The target is a DUF1844 domain-containing protein from a Poribacteria bacterium.

Target sequence: MDERKKGELPPVTFIGFVTTLANTAFAYMGGMEDTQTKKPVIDLNLARHTIDTLDMLKEKTKGNLTEDEERFLENVLFTLKMTFVRISTEQEKKEREDEDRGDIGHAHPKESTESA

Starting binder sequence: SEAEILVSIIIDMLYIAYQSAKLQDYDSKEEVIFVTPNGSITFVADKNGNFIIYFTDKDGNKKEFKFSADDLFDPKNREKLRKVLKEFLKEILQ

The two are predicted to dock like this:
């Protein structure tokens, strides 16, 4: 009876584990739909936390990875960090545009750029 | 734009899926990359060394984008993929 269970789970590999964490980071950067809102999820704090987890794994596994595993982890980290910067830049641009629309009204004068 | 950002994320996820598939021994591997109630995007590495991206709508209709290991990040093929992704995402995100 126990032999039927070995086909239910894939083999555990370092490559597979890193891929799972990478997909988690991508999901928090907009690669997953929120089940309630039906819109892409963006949570840059959780994305960064997941990328930091992968950085920690790189440090803890130093000297213990095969060449393929090490290269894969480095590629994953590079890709995730590049994506994180791209998403962060777009979020900052979006926030600036929103503030400009909100500030165009008749609220306070512009910030103290003239008070030199 | 938001659509351009999501397209870029999905391409990065496909890149990671491709790299993972190259490093693992498999007969056929399938990974769901993005899913909504209106459709899904799936990466497949087949037993012949081909890589296929399936775009499946809510009715089950499949459209495929095939590439070899040498093609995925060629700029011309990446641009084609971006256009297909952008059109498909418009349909499934409503």
């Amino acid at each position: 009876m126990d032999e039927r269970k070995k086909g239910e789970l894939p083999p555990v590999t370092f490559i597979g584990f890193v891929t799972t964490l990478a997909n988690t980071a991508f999901a928090y950067m907009g690669g997953m739909e929120d089940t309630q809102t039906k819109k892409p999820v963006i949570d840059l704090n959780l994305a960064r936390h997941t990328i930091d987890t992968l950085d920690m794994l790189k440090e803890k596994t130093k000297g213990n990875l095969t060449e393929d595993e090490e290269r894969f982890l480095e590629n994953v980290l590079f890709t995730l960090k590049m994506t994180f910067v791209r998403i962060s830049t777009e979020q900052e641009k979006k926030e600036r545009e929103d503030e400009d629309r909100g500030d165009i009204g008749h609220a306070h004068p512009k910030e103290s750029t003239e008070s030199a | 734009s938001e659509a351009e950002i999501l397209v870029s994320i999905i391409i990065d996820m496909l890149y990671i899926a491709y790299q993972s598939a190259k490093l693992q021994d498999y007969d056929s591997k399938e990974e769901v990359i993005f899913v909504t109630p209106n459709g899904s995007i799936t990466f497949v590495a087949d037993k012949n060394g081909n890589f296929i991206i399936y775009f499946t709508d809510k009715d089950g209709n499949k459209k495929e984008f095939k590439f070899s290991a040498d093609d995925l990040f060629d700029p011309k093929n990446r641009e084609k993929l971006r256009k297909v992704l952008k059109e498909f995402l418009k349909e499934i995100l409503q």

All structures and outcomes here reflect how a computer model sees the interface, and none comes from an experiment.

## Ile9Tyr and Gln24Met

What happens when the starting binder, our first parent, receives Ile9Tyr and Gln24Met? The candidate is predicted to destabilize the complex greatly and is set aside.

Ile9, on the binder's first helix, lies against target Phe26, Met29, Gly30 and Ile87. Tyrosine keeps Phe26, hydrogen-bonds to its backbone and reaches Gly31, but leaves the others, while binder Phe34 loses Gly31. In the following loop, Met24 still touches target Ile15 but gives up glutamine's hydrogen bond to Thr13. Either the bulky ring or the missing polar group could be responsible.

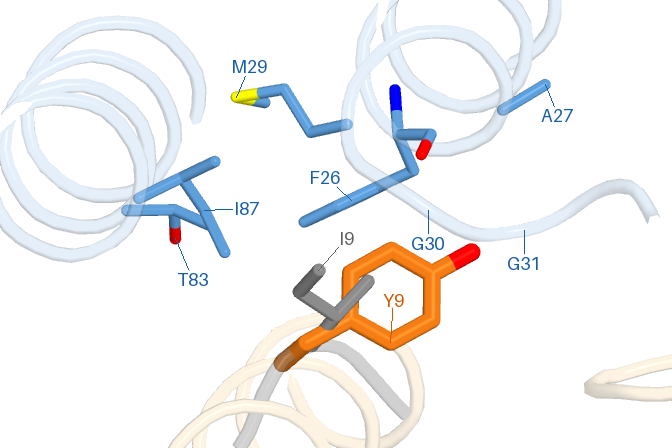
Ile9Tyr beside target Phe26, Met29, Gly30, Gly31 and Ile87, with the old side chain gray, the new one orange and target residues blue. Only one of the repeated predictions is pictured each time, with dashes for its possible hydrogen bonds; the text goes by what most predictions agree on, which may be fewer bonds.

## Ile16Glu and Ile33Leu

How does the binder respond to Ile16Glu with Ile33Leu? The pair is predicted to be strongly destabilizing, and the model finds no reliable binding arrangement.

In the parent, Ile16 on the first helix nestles among target Phe26, Phe72, Val76 and Thr79, whereas Ile33 on the first strand only grazes target Gly31. Burying a charge in such a greasy patch is costly, which makes Glu16 the likelier cause, though the new contacts are unknown.

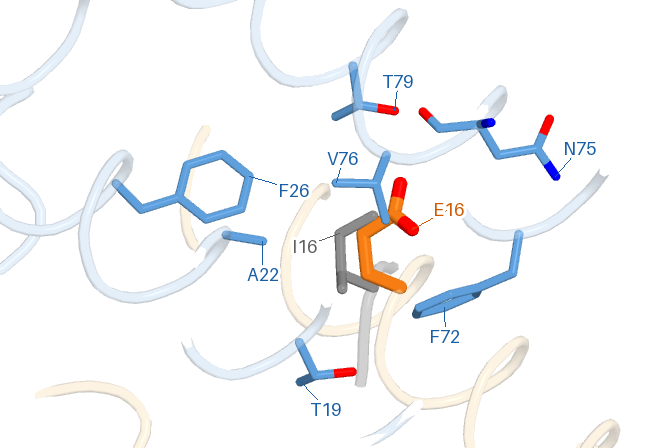
Ile16Glu laid onto the parent's pose, near target Phe26, Phe72, Val76 and Thr79.

## Ile16Phe and Glu31Leu

What about Ile16Phe, together with Glu31Leu? Again the prediction is a severe destabilization, with no trustworthy pose.

Phenylalanine is hydrophobic, but its broad, rigid ring may not fit where isoleucine sits between target Phe26 and Phe72. Binder Glu31, on the first strand, only brushes target Thr19 and Asn23, yet the loss of its charge could also contribute.

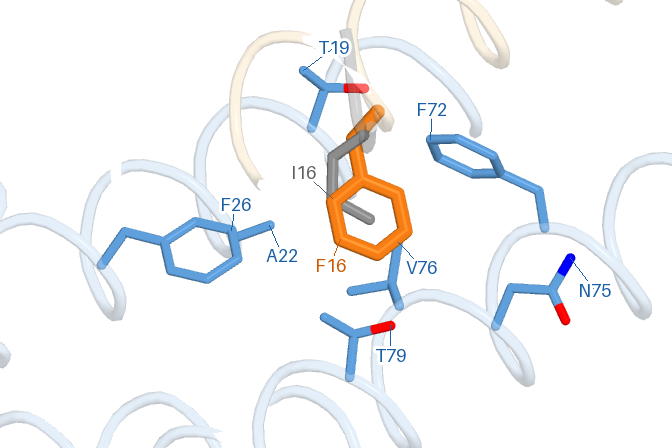
Ile16Phe among target Phe26, Phe72, Val76 and Thr79.

## Glu2Asp and Asp12Tyr

Where do Glu2Asp and Asp12Tyr, both on the first helix, lead? They are predicted to destabilize the complex markedly.

Glu2 forms a salt bridge with target Lys94, which the shorter aspartate scarcely reaches. Asp12 rests on target Phe26 and Thr79, hydrogen-bonds to Thr83 and pairs with Arg86. Tyrosine remains against Phe26, Thr79 and Thr83 but makes neither polar link. Shape contact alone seems a poor substitute for these charge pairs.

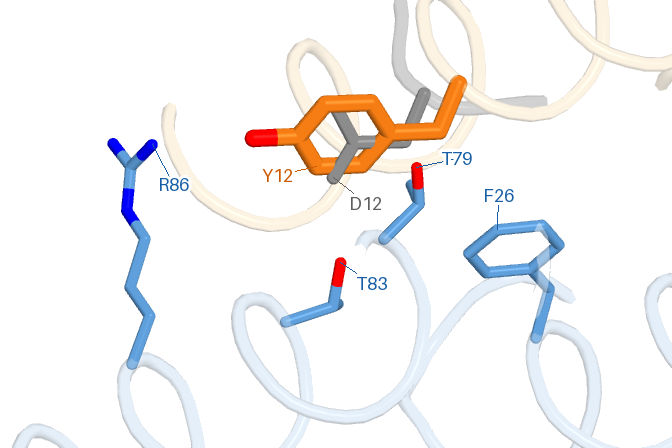
Asp12Tyr with target Phe26, Thr79, Thr83 and Arg86.

## Ile16Glu and Leu23His

How does Ile16Glu fare alongside Leu23His? A large destabilization is predicted, and the binder cannot be placed with confidence.

Leu23, at the end of the binder's first helix, leans on target Asp68 and Phe72. Histidine offers a more polar surface there, so both replacements plausibly weaken the hydrophobic cover over Phe72.

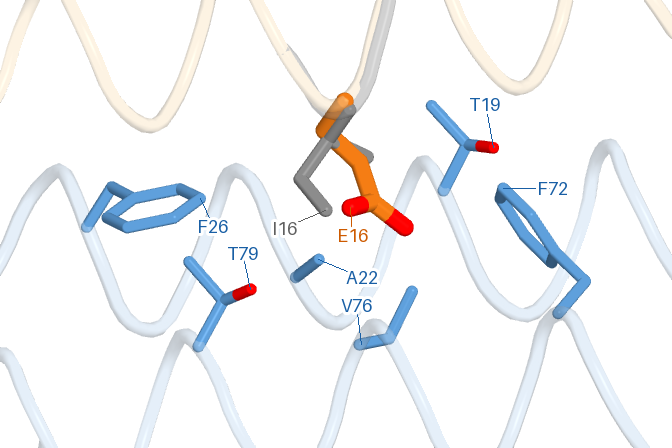
Ile16Glu laid onto the parent's pose, facing target Phe26, Phe72, Val76 and Thr79.

## Ile16Ser and Glu31His

What follows from Ile16Ser and Glu31His? This candidate is also predicted to be far less stable in the complex, with its position uncertain.

Serine adds neither charge nor bulk, but would probably leave a gap beside target Phe26 and Val76. The effect of histidine at the interface's edge cannot be separated out. Still, position 16 appears to need both hydrophobicity and a suitable size.

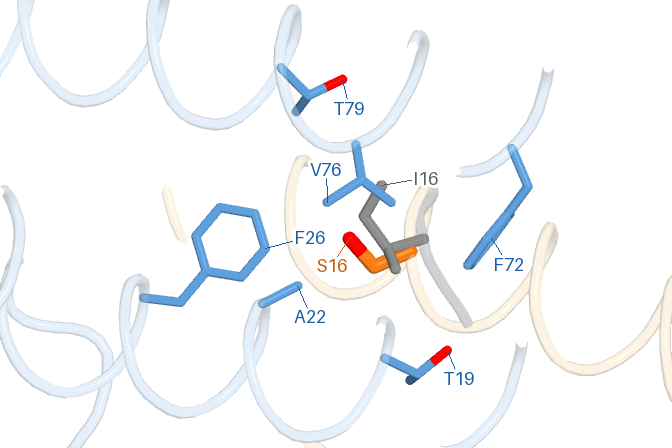
Ile16Ser laid onto the parent's pose, near target Phe26, Phe72 and Val76.

## Ile5Asn and Gln24Glu

What do Ile5Asn and Gln24Glu do together? They are predicted to stabilize the complex, and this candidate becomes the parent.

Ile5, early in the first helix, lies against target Ile87 and Glu90. Asparagine keeps Ile87 and hydrogen-bonds to Arg86 and Glu90, suiting that charged stretch of helix. Glu24 retains the hydrogen bond to target Thr13 and the contact with Ile15, and also bonds to the backbone of Gly16. Binder Met13 now touches target Asn23. Polar anchoring at both ends of the binder's helix may explain the gain, though neither replacement is tested alone.

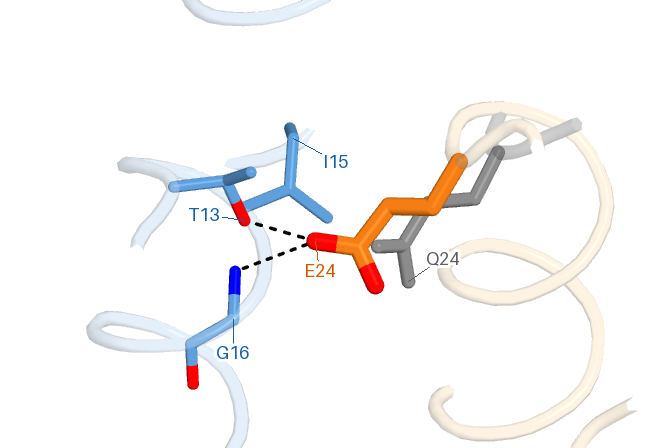
Gln24Glu beside target Thr13, Ile15 and Gly16.

## Leu6Arg and Ser20Ala

Do Leu6Arg and Ser20Ala, both in the first helix, shift the balance? Predicted stability is essentially unchanged, so the parent stays.

Leu6 only skims target Gly30 and Gly31, while the longer arginine reaches Pro40. Binder Phe34 meanwhile loses target Met32. Alanine meets target Phe72 as Ser20 does, suggesting that the hydroxyl is dispensable.

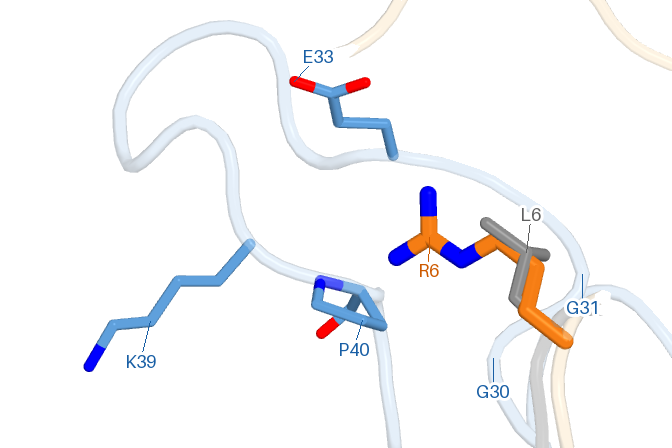
Leu6Arg near target Gly30, Gly31 and Pro40.

## Ile16Val and Gln19Trp

What comes of Ile16Val with Gln19Trp? The combination is predicted to destabilize the complex and is dropped, though the setback is milder than with the other replacements at position 16.

Valine keeps target Phe26, Phe72 and Val76 and adds Thr19, probably because it resembles isoleucine. One helical turn along, tryptophan touches only target Phe72, just as Gln19 does. Target Arg86 trades a hydrogen bond from binder Asn5 for a salt bridge with Asp12. These contacts do not clearly explain the decline.

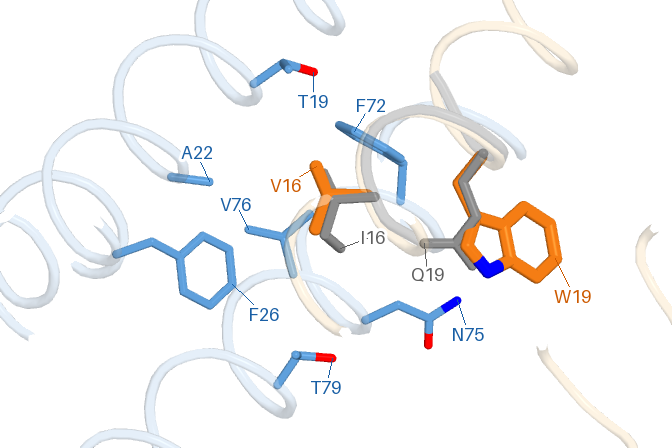
Ile16Val and Gln19Trp with target Thr19, Phe26, Phe72 and Val76.

## Ile9Leu and Asp12Ser

How do Ile9Leu and Asp12Ser affect the interface? The model predicts a sharp loss of stability.

Leucine keeps target Phe26, Met29 and Gly30 but loses Thr83, which Ile9 touches in this parent. Ser12 keeps only Phe26, giving up Thr79 and the hydrogen bond to Thr83. Binder Asn5 also loses its bond to target Glu90, and Met13 leaves Asn23. Both replacements withdraw from Thr83, which may loosen the binder's hold on that helix.

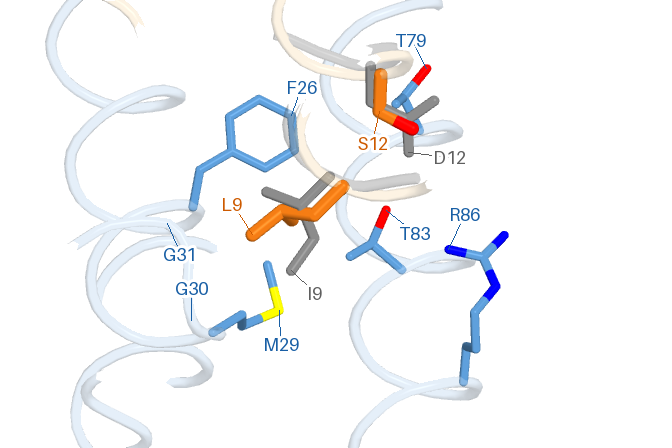
Ile9Leu and Asp12Ser near target Phe26, Met29, Gly30, Thr79 and Thr83.

## Ala17Leu and Ser20Ala

What changes with Ala17Leu and Ser20Ala? The complex is predicted to be about as stable as before, and the parent is kept.

Ala17, on the first helix, has no consistent target contact, and leucine merely grazes Thr19. Ala20 again preserves the contact with target Phe72. Binder Asp12 gains a salt bridge to Arg86 and Ile16 reaches Thr79, so extra contacts need not bring a predicted benefit.

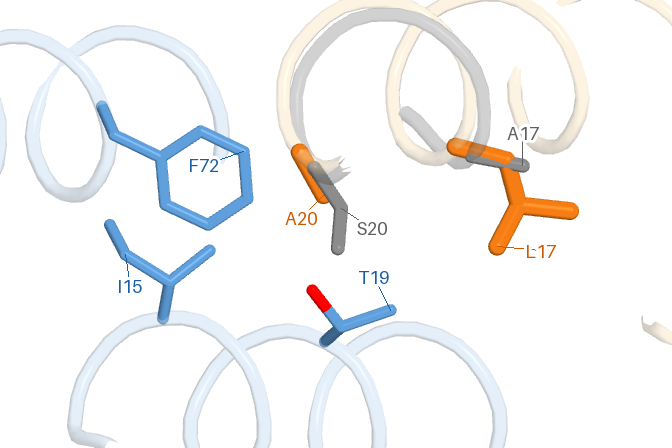
Ser20Ala and Ala17Leu beside target Ile15, Thr19 and Phe72.

## Glu2Asn and Met13Gly

What is the effect of Glu2Asn plus Met13Gly? They are predicted to destabilize the complex severely.

Shorter and neutral, Asn2 loses the salt bridge to target Lys94. Met13 lies across target Asn23 and Phe26, while glycine hardly meets Phe26 at all. Glycine also favors helices poorly, so lost charge pairing, lost surface and a floppier helix may all contribute.

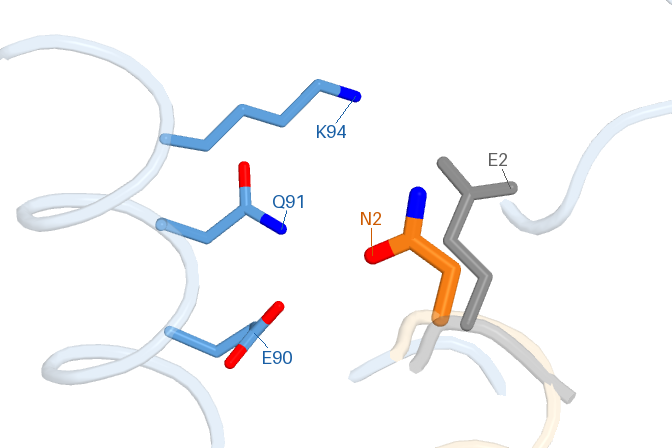
Glu2Asn near target Glu90, Gln91 and Lys94.

## Gln19Leu and Ser20Ile

How does the helix take Gln19Leu and Ser20Ile? A major destabilization is predicted.

Both positions keep target Phe72, and Ile20 adds Thr19. Although binder Asp12 gains the Arg86 salt bridge, Asn5 loses its bond to that residue, Met13 leaves target Asn23, and Glu24 loses its bond to target Thr13. Since alanine is tolerated at position 20, a branched side chain there may nudge the helix out of place, though Leu19 could share the blame.

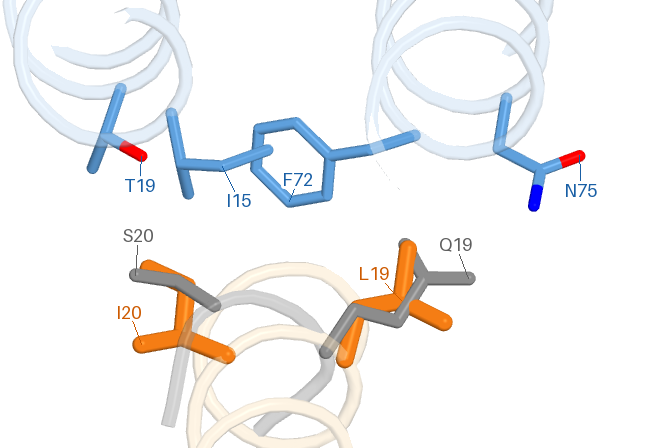
Ser20Ile and Gln19Leu with target Ile15, Thr19, Phe72 and Asn75.

## Met13Arg and Tyr26Glu

What results from Met13Arg with Tyr26Glu? This candidate is predicted to stabilize the complex and takes over as the parent.

Arginine's long stem covers target Asn23 and Phe26 as methionine does, and it adds a hydrogen bond to Asn23. That suits a spot where an aromatic ring adjoins a polar amide. In the binder's loop, Tyr26 rests on target Pro11, whereas glutamate only brushes Pro10 and Pro11. Binder Ile9 also gains target Gly31. Arg13 offers the more obvious explanation, but the replacements are not tested separately.

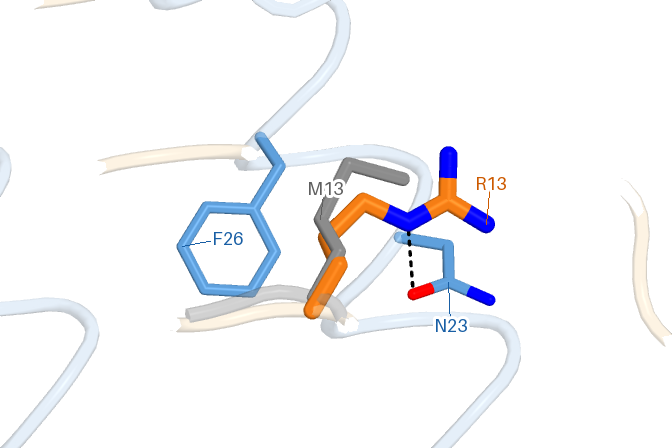
Met13Arg against target Asn23 and Phe26.

## Ile10Ala and Thr36Leu

What do Ile10Ala and Thr36Leu bring? They are predicted to leave the complex much less stable.

Position 10, in the first helix, makes no lasting target contact with either side chain. Thr36, on the first strand, sits against target Glu33, which leucine scarcely touches. That small change hardly explains so large a decline, and Ile10 may instead support the binder's own fold.

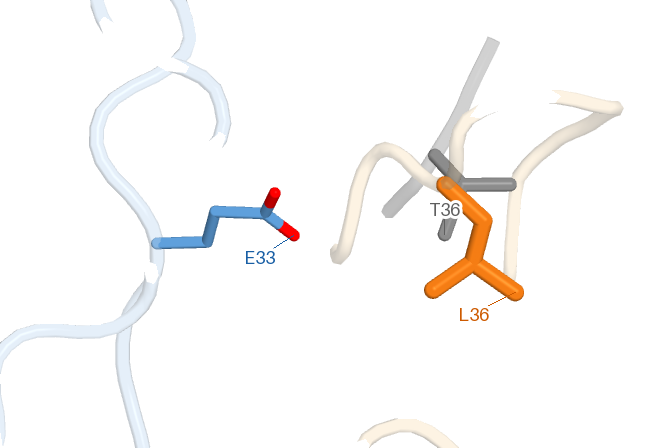
Thr36Leu near target Glu33, with the old binder laid onto the new pose.

## Pro37Ala and Ala69Phe

How do Pro37Ala and Ala69Phe turn out? The prediction is a strongly destabilized complex, so the parent is retained.

Pro37, in a binder loop, only skims target Glu33, while Ala37 reaches it through a backbone hydrogen bond. Position 69, on the second helix, stays clear of the target, and binder Ile9 trades target Gly31 for Met29. The contacts do not account for the outcome; a looser loop or a crowded binder core might.

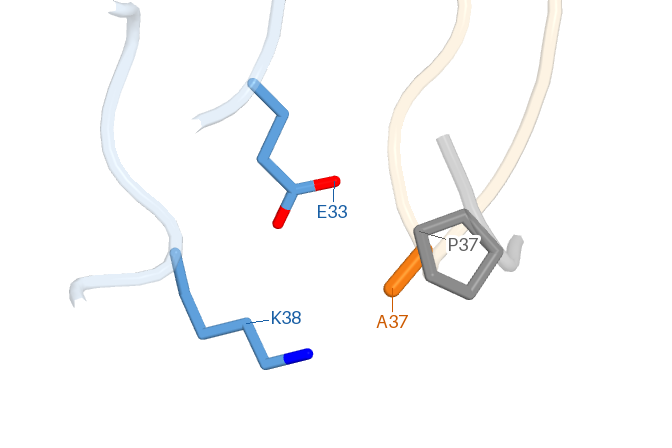
Pro37Ala beside target Glu33 and Lys38.

## What the predictions favor

The best design carries Ile5Asn, Met13Arg, Gln24Glu and Tyr26Glu. It is predicted to form a far more stable complex than the starting binder, with a confidently modelled interface.

Final binder sequence: SEAENLVSIIIDRLYIAYQSAKLEDEDSKEEVIFVTPNGSITFVADKNGNFIIYFTDKDGNKKEFKFSADDLFDPKNREKLRKVLKEFLKEILQ

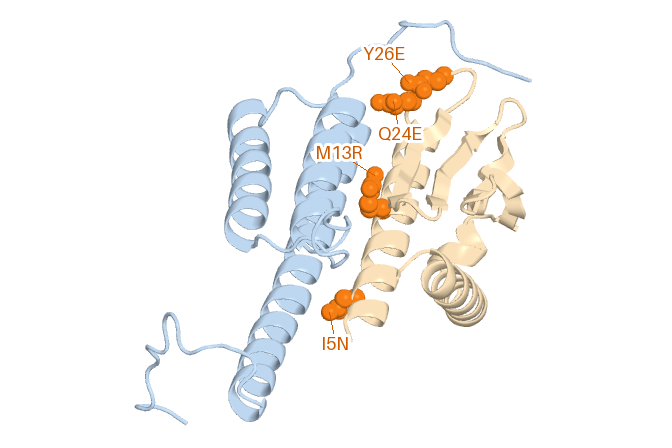
The whole final complex, with the target pale blue, the binder pale orange and side chains that differ from the start as orange spheres.

The predictions favor a binder helix with closely fitting hydrophobic residues: Ile9 against target Phe26 and the Gly30–Gly31 loop, Ile16 among Phe26, Phe72 and Val76, and Leu23 on Phe72. A small serine or alanine suits position 20. Binder Phe34 and Thr36 extend the interface along the target's loop from Gly31 to Glu33.

Around this core, the favored side chains are polar and matched to partners. Binder Asp12 engages target Thr83 and Arg86, Arg13 and Glu31 bond to Asn23, and Glu24 bonds to Thr13 and the Gly16 backbone. The pull of Asn5 and Glu2 is less certain: Asn5's hydrogen bonds and Glu2's salt bridge do not persist in the final model, although both candidates that shorten Glu2 fare badly.

Because the replacements come in pairs, the cautions are inferences. The predictions argue against charged, tiny or aromatic residues at position 16, bulk at 20, glycine at 13, and replacing Ile9 or Asp12. They also advise care at positions such as 10 and 69, which avoid the target but may hold the binder in shape.